The target is the UPF0102 protein CVT93_04115 from an unclassified member of the Bacteroidota. The site combines strands, loops and a little helix, with both hydrophobic and acidic side chains.

Target sequence: MMQRSDRGETGRIGEREAERFLHKEGLKTLDKNWRAGHREIDLIMEGVDGIHFVEVRTLRVPNIHEPFESITRKKQMLLMSAARAYLASRRLYNEAIFDIVSVVLNGDKAEIQYFPDAFSPDW

Starting antibody Fv: VH: EVQLVESGGGVVQPGRSLRLSCAASEFDSNSGVSHWVRQAPGKGLEWVALILNLGSITYYADSVKGRFTISRDNSKNTLYLQMNSLRAEDTAVYYCARLQHKKGRFINGMYVWGQGTTVTVSS VL: EIVMTQSPAFMSATPGDKVNISCKASQDIEELLNWYQQKPGEAAIFIIQEADLLIPGISPRFSGSGYGTDFTLTINNIESEDAAYYFCLQAHSLPRTFGGGTKVEIK

Folding the sequences together gives this model.
């Protein structure tokens, strides 16, 4: 049983489109698909205002299952926990900023919704 | 605080059309996911449709699919519901609702609601 | 589509009471259940997100619990201003579906 899913390819395309968009917003890539144990971060970007930890959600049209609006507080807490681990491992003291990027793929075109500074850590 | 104002309701005969509008009281360049919800007289709430901020993704309740079209004009901060082939059972107060995104505060789901506009379909 | 069943349809409470409202989903929706309050003649107000997360600005007298198919909204120390309709909404699948509502009166 081999994992051969358009979701894997869709996710990679979505992350690339999100990264390209965020470069135009003035951010610089520090890491991609960072993992430590169960902690995952899609994009880690440097801005003048701090380090942006970015959750990328990709949807290919037509898709009727998981709408973008369902990004949950539980998932936000997981991202904040992962960001804390990243900063500690790199001995970084920058402000942590949490962004959401929604990528909708329609054929060869990508449409971006960017929610900068969408939630704040309590640390 | 942003406010949503619905308009375009009225009394129409079955088979006719109406177009509802939902305008934000202040400019808001990114409203995310927007919804229409309706409530028939003396009845509960019924979800009708949603649209993503870019307008490329829409979903409808089965009761309105094929007859209603949700759309948006981001240059006017306005959400629309085109209602065709109206039936008596479409009689309701129609609300628009959306998520909220401000610096550090992202509340997904139907957080901001308008006051409603009334549609009456009768002969 | 997922059917949401609320109970009771109507209840009467005395100020200070603890009130429980039940919402049952026809299939597993994990924690993706939201609660809304609607007072007569008004739009709904979002009160509980993801079964148990209180929306900012909502009184901590409100709380929620549940996972999967069975969910409960609890109003502690109920006050006269809590008289309203309460609706659950599943945010797991499209179409989004509301429960039938629970009318709460305060005597």
């Amino acid at each position: 049983m081999m994992q051969r899913s358009d979701r894997g390819e869709t996710g990679r395309i979505g992350e690339r489109e999100a990264e390209r968009f965020l470069h135009k917003e003035g951010l610089k890539t520090l890491d991609k698909n960072w993992r430590a144990g169960h902690r995952e971060i899609d994009l880690i970007m440097e801005g003048v205002d701090g380090i942006h930890f970015v959750e990328v959600r990709t949807l290919r049209v037509p898709n009727i299952h998981e709408p973008f609006e369902s990004i949950t507080r539980k998932k936000q807490m997981l991202l904040m926990s992962a960001a804390r681990a990243y900063l500690a491992s790199r001995r970084l003291y920058n402000e942590a900023i949490f962004d959401i990027v929604s990528v909708v793929l329609n054929g060869d075109k990508a449409e971006i919704q960017y929610f900068p500074d969408a939630f704040s850590p309590d640390w | 605080e942003v406010q949503l104002v619905e308009s375009g309701g009225g009394v129409v005969q079955p088979g006719r059309s109406l177009r509802l509008s939902c305008a934000a009281s202040e400019f808001d360049s990114n409203s995310g996911v927007s919804h229409w919800v309706r409530q028939a007289p003396g009845k509960g709430l019924e979800w009708v449709a949603l649209i993503l901020n870019l307008g490329s993704i829409t979903y409808y309740a089965d009761s309105v699919k094929g007859r209603f079209t949700i759309s948006r004009d981001n240059s006017k901060n306005t959400l629309y519901l085109q209602m065709n082939s109206l039936r008596a059972e479409d009689t309701a107060v129609y609300y628009c609702a959306r998520l909220q995104h401000k610096k550090g505060r992202f509340i997904n789901g139907m957080y901001v609601w308008g006051q409603g506009t009334t549609v009456t379909v009768s002969s | 589509e997922i059917v949401m069943t609320q109970s009771p349809a109507f209840m009467s409470a005395t100020p200070g009471d603890k009130v429980n409202i039940s919402c049952k989903a026809s299939q597993d929706i994990e924690e993706l259940l939201n609660w809304y309050q609607q007072k007569p003649g008004e739009a709904a107000i979002f009160i509980i997100q993801e079964a148990d997360l209180l929306i900012p600005g909502i009184s901590p007298r409100f709380s929620g619990s549940g996972y999967g198919t069975d969910f409960t909204l609890t109003i502690n120390n109920i006050e006269s201003e809590d008289a309203a309709y309460y609706f659950c909404l599943q945010a797991h699948s499209l179409p989004r579906t509301f429960g039938g509502g629970t009318k709460v009166e305060i005597k």

None of these antibodies has been made or assayed, so every structure and binding effect is a prediction. Numbering is sequential along each chain. Antibody residues are labelled VH or VL, and unlabelled residues belong to the target.

## Variant 1

VH asparagine 30 goes to arginine, VH glycine 104 to alanine and VL alanine 91 to serine. The first two originally hydrogen-bond to the backbones of Tyr114 and Asp117, respectively; the third has no stable contact.

The set is predicted to destabilize the complex, so the starting design remains the running best. No reliable pose emerges to explain why.

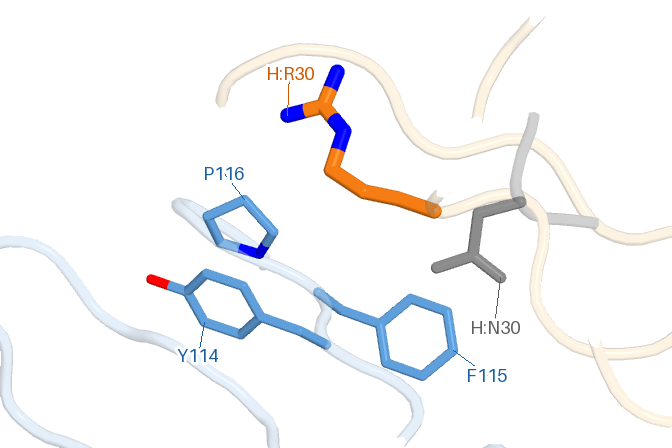
VH asparagine 30 to arginine near Tyr114 and Phe115, with the old side chain gray, the new one orange and target residues blue. The close-ups each come from a single predicted structure, whose polar contacts are dashed; a bond that most other predictions lack is treated as absent in the text.

## Variant 2

VL histidine 92, which grazes His65, and VL arginine 96, which forms a salt bridge with Glu69, both change to tyrosine.

This pair is predicted to stabilize the complex and becomes the running best. VL Tyr92 rests against Pro67, while VL Tyr96 only brushes Phe68 and Glu69. Aromatic rings pack well against proline, which may help offset the lost salt bridge.

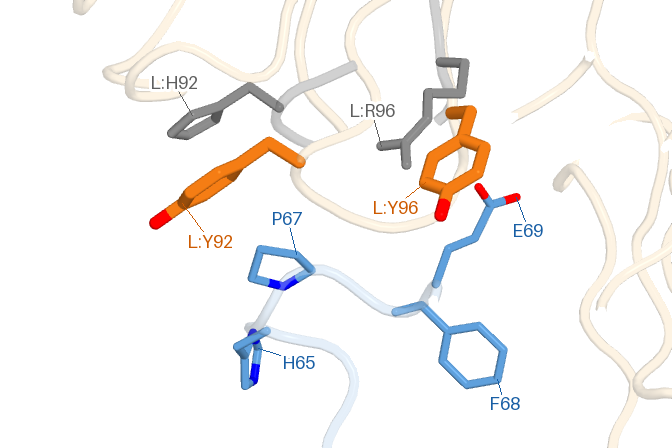
VL histidine 92 and arginine 96 to tyrosine, near Pro67 and Glu69.

## Variant 3

In VH, valine 33 goes to phenylalanine, leucine 99 to threonine and asparagine 108 to glutamine. The old residues contact Glu69, Phe115 and the Ile71 backbone, respectively.

Predicted to destabilize the complex, the variant is dropped. VH Phe33 adds contact with Phe68 and VH Gln108 with Ser70, but VH Thr99 leaves Phe115 and VH Ser56 loses its hydrogen bond to Glu111. The losses may outweigh the gains.

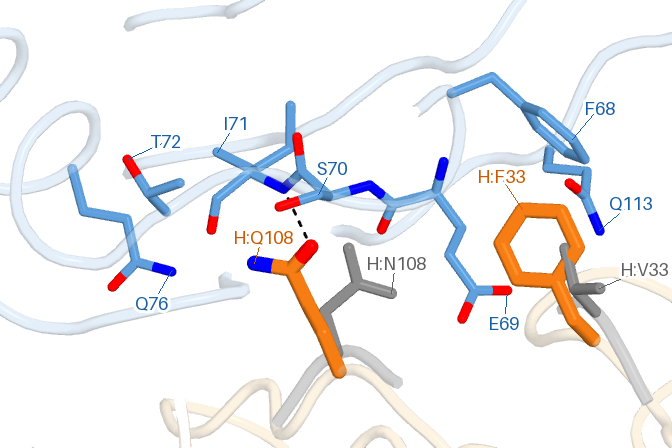
VH asparagine 108 to glutamine and valine 33 to phenylalanine, near Phe68 through Thr72.

## Variant 4

VH histidine 101 changes to methionine, VH phenylalanine 106 to tyrosine and VL tyrosine 92 back to histidine. Both old VH residues touch Phe115 and Ala118, the histidine also hydrogen-bonds to the Pro116 backbone, and VL Tyr92 meets Pro67.

The changes are predicted to destabilize the complex and are discarded. VH Tyr106 trades Phe115 for Ile71, VH Met101 loses the hydrogen bond, and VL His92 scarcely reaches Pro67. Any of these could contribute.

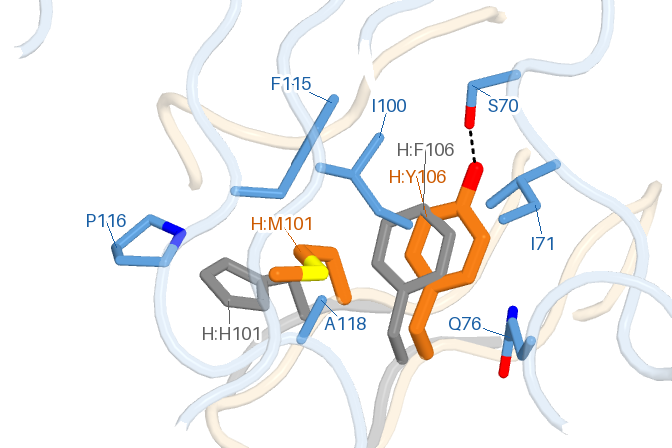
VH phenylalanine 106 to tyrosine and histidine 101 to methionine, near Ile71, Phe115 and Pro116.

## Variant 5

In VH, histidine 35 goes to isoleucine, isoleucine 57 to leucine and lysine 103 to phenylalanine. Beforehand, the first grazes Glu69, the second touches Val61, Phe68 and Val104, and the third lies against Asp117.

The trio is predicted to destabilize the complex greatly and is rejected. Without a dependable pose, the cause is unknown.

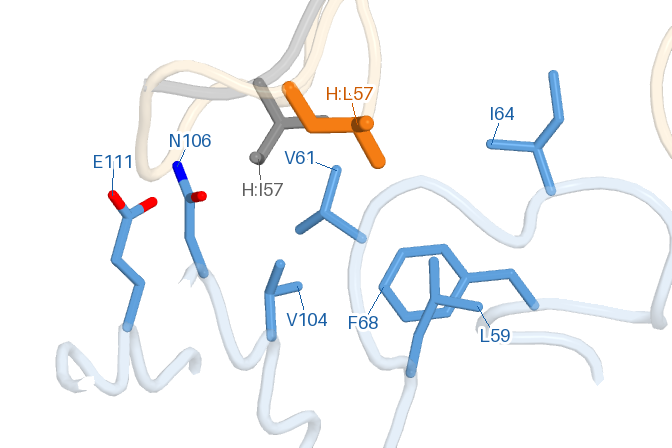
VH isoleucine 57 to leucine, near Val61, Phe68 and Val104.

## Variant 6

In VH, valine 33 changes to glutamate, glycine 104 to asparagine and glycine 109 to arginine. VH Val33 touches Glu69, VH Gly109 grazes it, and VH Gly104 shares a backbone hydrogen bond with Asp117.

Strong destabilization is predicted, and the running best stands. VH Arg109 reaches Pro67 and Ser70, but backbone bonds to Tyr114, Asp117 and Ala118 disappear. VH Glu33 hardly meets Glu69, plausibly because like charges repel.

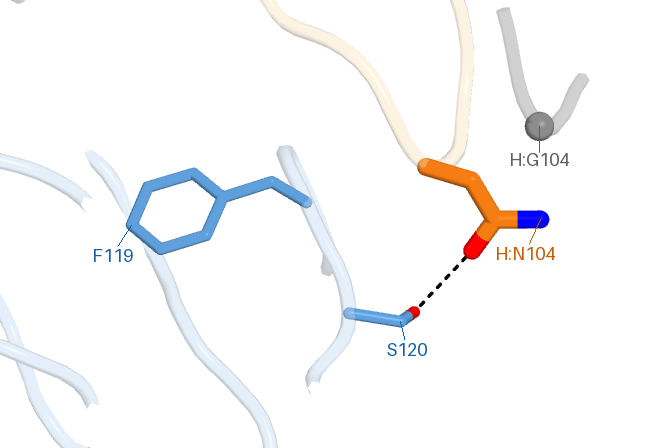
VH glycine 104 to asparagine near Phe119 and Ser120, with the old binder laid onto the new pose.

## Variant 7

VH phenylalanine 106, against Ile100, Phe115 and Ala118, goes to isoleucine. VL tyrosine 92, against Pro67, goes to methionine.

Predicted stability is essentially unchanged, so neither is adopted. The replacements keep all those partners except Ile100, suggesting that nonaromatic hydrophobic side chains can serve here.

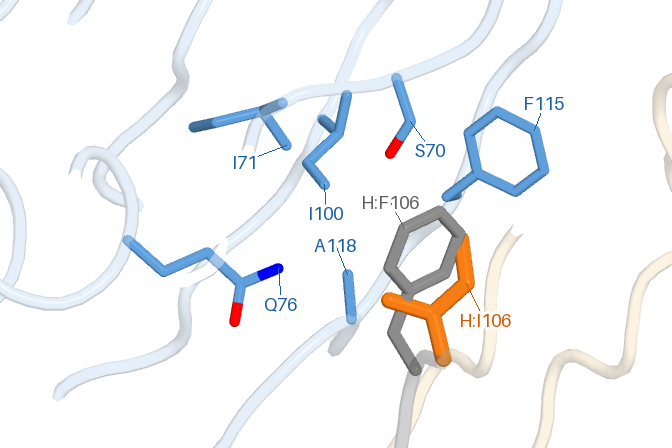
VH phenylalanine 106 to isoleucine, near Ile100, Phe115 and Ala118.

## Variant 8

In VH, valine 33 goes to phenylalanine, phenylalanine 106 to isoleucine and asparagine 108 to serine. The valine touches Glu69, the phenylalanine Ile100, Phe115 and Ala118, and the asparagine the Ile71 backbone.

Together they are predicted to stabilize the complex, and all carry forward. The pose shifts: VH Phe33 lies along Ile64, His65 and Glu66, while VH Ser108 touches Phe68 and bonds to the Pro67 backbone. VH Ile106 still meets Phe115 and Ala118. The broader loop contact may help, but VH Phe33 also appears in variant 3, so its value probably depends on its neighbours.

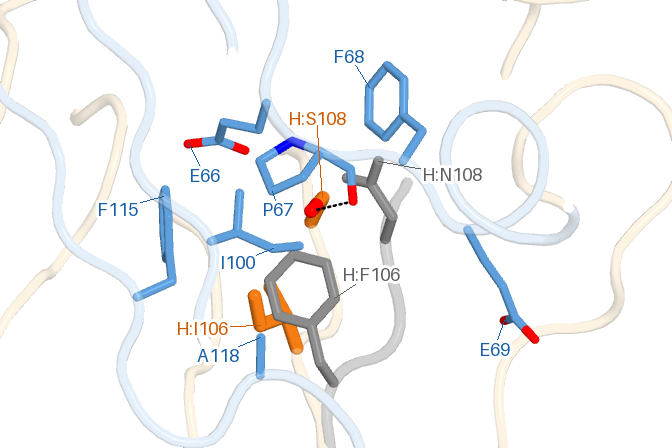
VH phenylalanine 106 to isoleucine and asparagine 108 to serine, near Pro67, Phe68 and Phe115.

## Variant 9

VH asparagine 30 changes to isoleucine, VH leucine 54 to glycine, VL glutamate 50 to methionine and VL aspartate 52 to serine. The asparagine contacts Tyr114 and Phe115, the leucine Glu111, and the glutamate Phe68, Ser70 and Ile71. The aspartate has no regular partner.

The variant is predicted to stabilize the complex and takes over as the running best. VH Ile30 disengages, but VH Ser31 picks up its contacts, and VH Gly54 keeps a backbone bond to Glu111. VL Met50 sits against Phe68 and Ile71. Shedding two negative charges may suit this acidic site.

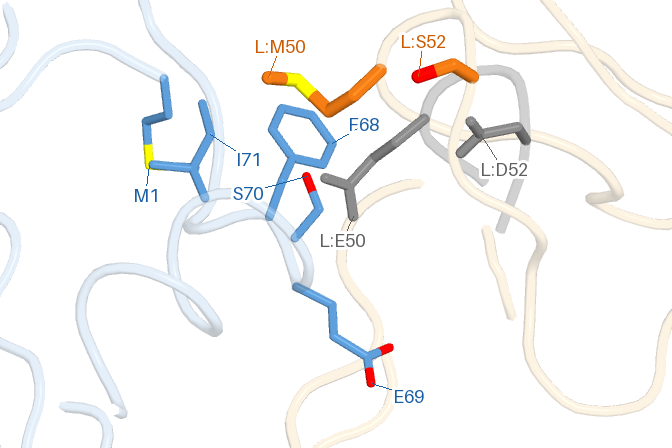
VL glutamate 50 to methionine and aspartate 52 to serine, near Phe68 through Ile71.

## Variant 10

In VH, glycine 55 goes to asparagine, histidine 101 to tyrosine and serine 108 to lysine. The originals hydrogen-bond to Glu111, Pro116 and Pro67, respectively.

This set is predicted to destabilize the complex severely and is dropped. All three residues lose those bonds, and VH Lys108 finds no steady partner despite nearby glutamates. Complementary charge apparently cannot replace well-placed hydrogen bonds here.

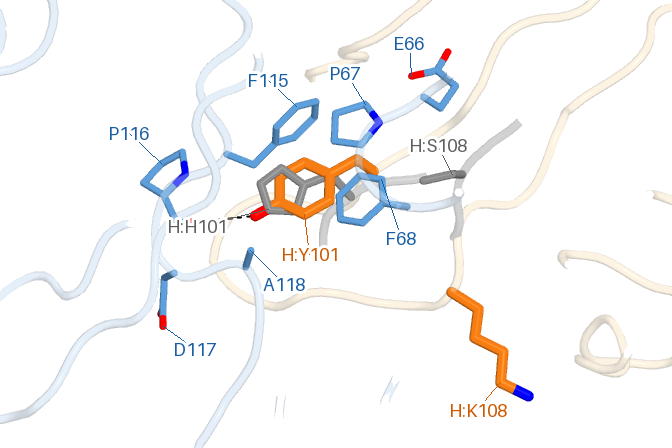
VH histidine 101 to tyrosine and serine 108 to lysine, near Pro67, Phe68 and Pro116.

## Variant 11

VH glycine 55 changes to leucine, VH serine 108 to glutamine and VL leucine 53 to glutamate. The glycine bonds to Glu111, the serine contacts Glu66 through Phe68, and the leucine touches Ser70.

A large predicted destabilization rules the variant out. VH Leu55 touches Glu111 without the backbone bond, VH Gln108 only skims the target, and VL Glu53 loses contact. Glycine at VH 55 may permit a backbone shape that both asparagine and leucine resist.

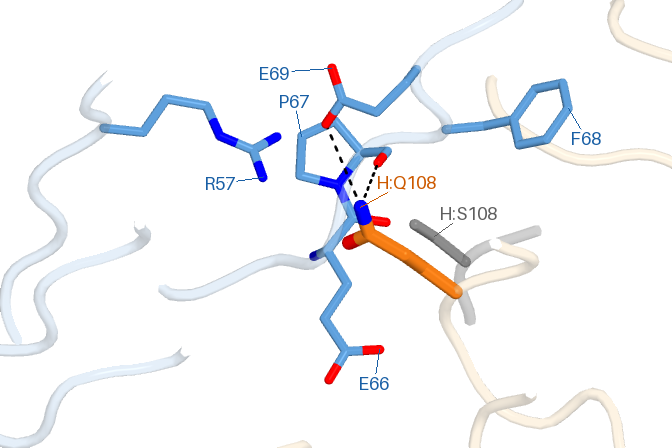
VH serine 108 to glutamine, near Arg57 and Glu66 through Glu69.

## Variant 12

VH phenylalanine 33 goes to threonine, VH isoleucine 57 to arginine and VL tyrosine 92 to methionine. The phenylalanine covers Ile64 through Glu66, the isoleucine meets Val104 and Asn106, and the tyrosine's backbone bonds to Asn63.

The mutations are predicted to destabilize the complex greatly and are not kept. The pose shifts, and VH Arg57 forms salt bridges with Glu66 and Glu111. These seem insufficient to repay the packing lost at VH 33, 59 and 99.

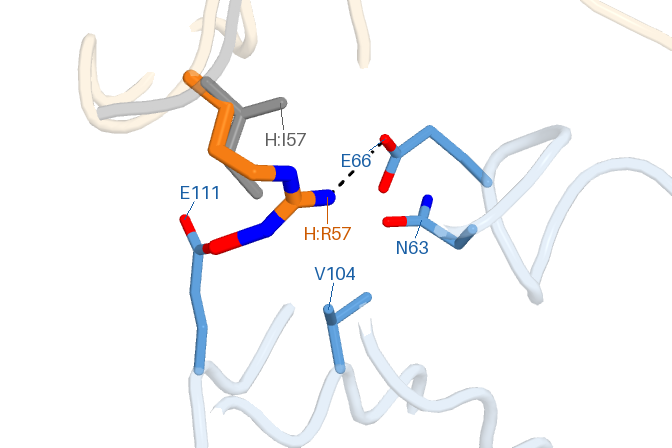
VH isoleucine 57 to arginine near Glu66, Val104 and Glu111, with the old binder laid onto the new pose.

## Variant 13

VH glycine 104 changes to tyrosine, VH serine 108 to phenylalanine and VL serine 93 to threonine. The glycine bonds to the Asp117 backbone, VH Ser108 contacts Glu66 through Phe68, and VL Ser93 grazes Pro62 and Asn63.

Predicted to stabilize the complex, this becomes the running best. VH Tyr104 keeps the backbone bond and adds packing against Asp117, Phe119 and Ser120. VH Phe108 nestles among Glu66, Pro67, Phe68, Ile71 and Phe115, a largely hydrophobic patch that probably suits a ring better than lysine or glutamine. VL Thr93 hydrogen-bonds to Pro62 and Asn63, so all three may contribute.

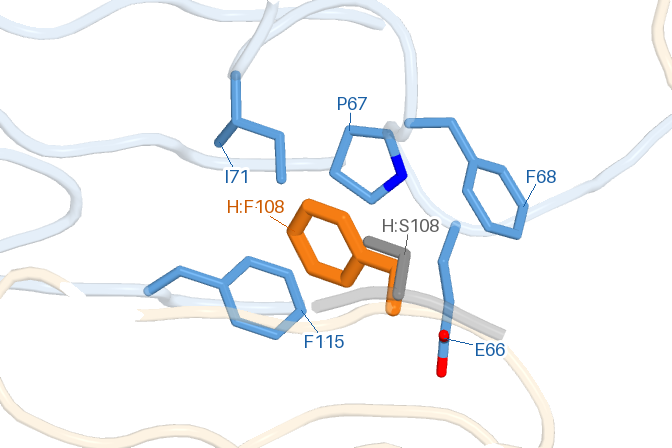
VH serine 108 to phenylalanine, near Pro67, Phe68, Ile71 and Phe115.

## Variant 14

VL leucine 32, against His65, goes to isoleucine. VL methionine 50, against Phe68 and Glu69, returns to glutamate.

The pair is predicted to destabilize the complex sharply and is rejected. In a shifted pose, VL Ile32 meets Pro67 and VL Glu50 bonds to Ser70, while VH Phe33 leaves Ile64 and His65. These VL positions may help hold VH in register.

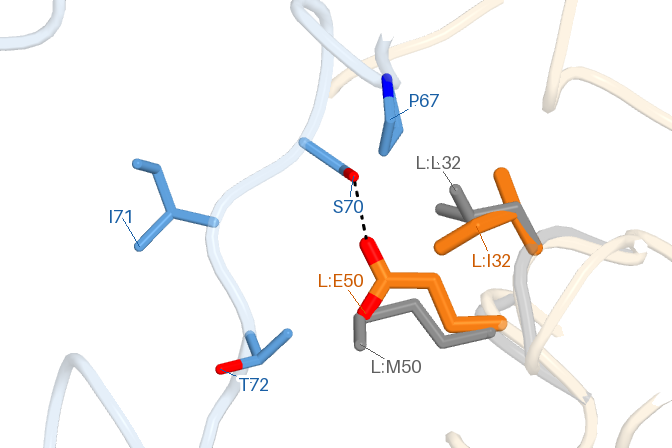
VL methionine 50 to glutamate and leucine 32 to isoleucine near Pro67 and Ser70, with the old binder laid onto the new pose.

## Variant 15

VH serine 31 goes to asparagine, VH glycine 32 to threonine, VH tyrosine 104 to glycine and VL tyrosine 92 to aspartate. The first two originally bond to Tyr114 and Gln113, respectively. VH Tyr104 covers Asp117, Phe119 and Ser120, and VL Tyr92 skims Pro62 through His65.

Destabilization is predicted, leaving the running best in place. VH Asn31 switches to the Ile112 backbone, VH Thr32 loses its bond, VH Gly104 retains only its backbone bond, and VL Asp92 stays peripheral. Lost packing and altered hydrogen bonding are both plausible causes.

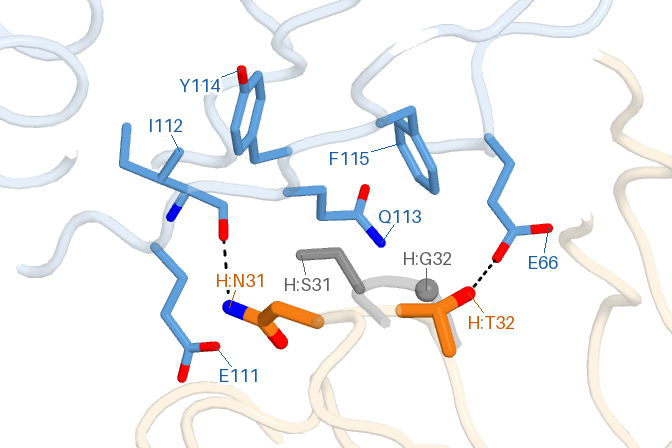
VH serine 31 to asparagine and glycine 32 to threonine, near Ile112 through Phe115.

## Variant 16

VH phenylalanine 108, in the patch around Phe68, Ile71 and Phe115, changes to aspartate. VL threonine 93, bonded to Pro62 and Asn63, changes to asparagine.

These are predicted to destabilize the complex strongly and are discarded. VH Asp108 bonds to the Phe68 and Glu69 backbones but abandons Ile71 and Phe115, and its charge sits close to Glu69. VL Asn93 keeps only Asn63, and VL packing around Phe68 falls away. Repulsion and lost hydrophobic contact probably both matter.

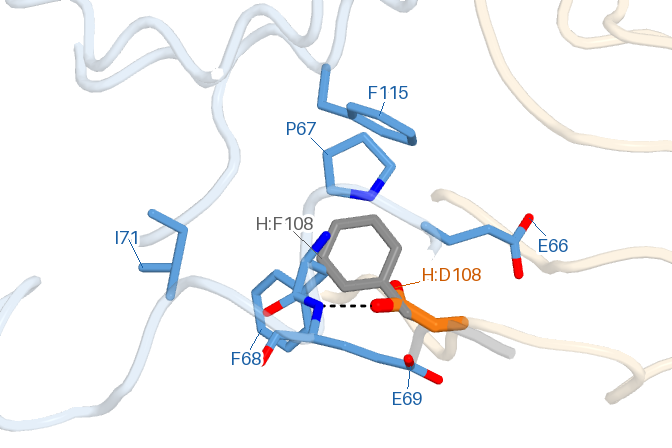
VH phenylalanine 108 to aspartate, near Phe68, Glu69, Ile71 and Phe115.

## What the predictions favor

The overall best is variant 13, which also carries the mutations of variants 2, 8 and 9. Its complex is predicted to be far more stable than the starting one, with a confidently modelled interface.

Final sequence: VH: EVQLVESGGGVVQPGRSLRLSCAASEFDSISGFSHWVRQAPGKGLEWVALILNGGSITYYADSVKGRFTISRDNSKNTLYLQMNSLRAEDTAVYYCARLQHKKYRIIFGMYVWGQGTTVTVSS VL: EIVMTQSPAFMSATPGDKVNISCKASQDIEELLNWYQQKPGEAAIFIIQMASLLIPGISPRFSGSGYGTDFTLTINNIESEDAAYYFCLQAYTLPYTFGGGTKVEIK

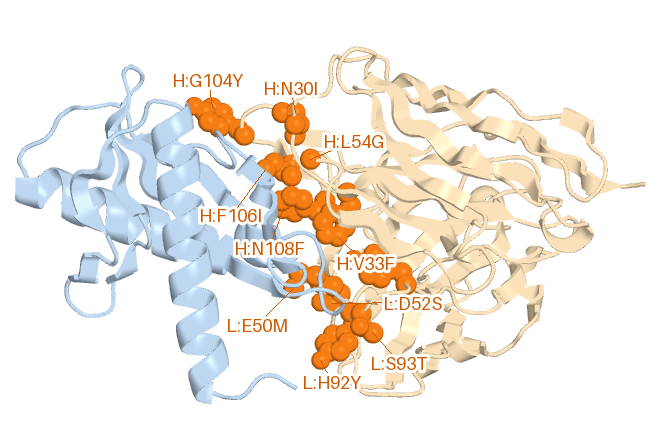
The whole final complex, with the target pale blue, the binder pale orange and side chains that differ from the start as orange spheres.

Because mutations come in groups, preferences at single positions are inferences. The predictions favor aromatic rings at VH 33 along Ile64 through Glu66, at VH 108 among Phe68, Ile71 and Phe115, and at VH 104 beside Phe119. Hydrophobic side chains support them: VH Leu99 and Ile106 on Phe115, VH Ile57 on Val104, VL Leu32 on His65 and VL Met50 on Phe68.

They also favor hydrogen bonds to the target's backbone, from VH Ser31 to Tyr114, VH His101 to Pro116 and VL Thr93 to Pro62, along with glycine at VH 32 and 55. They disfavor acidic residues near Glu69 and Ser70, at VH 33 and 108 or VL 50 and 53, as well as long polar side chains at VH 108 and salt bridges gained at the expense of packing.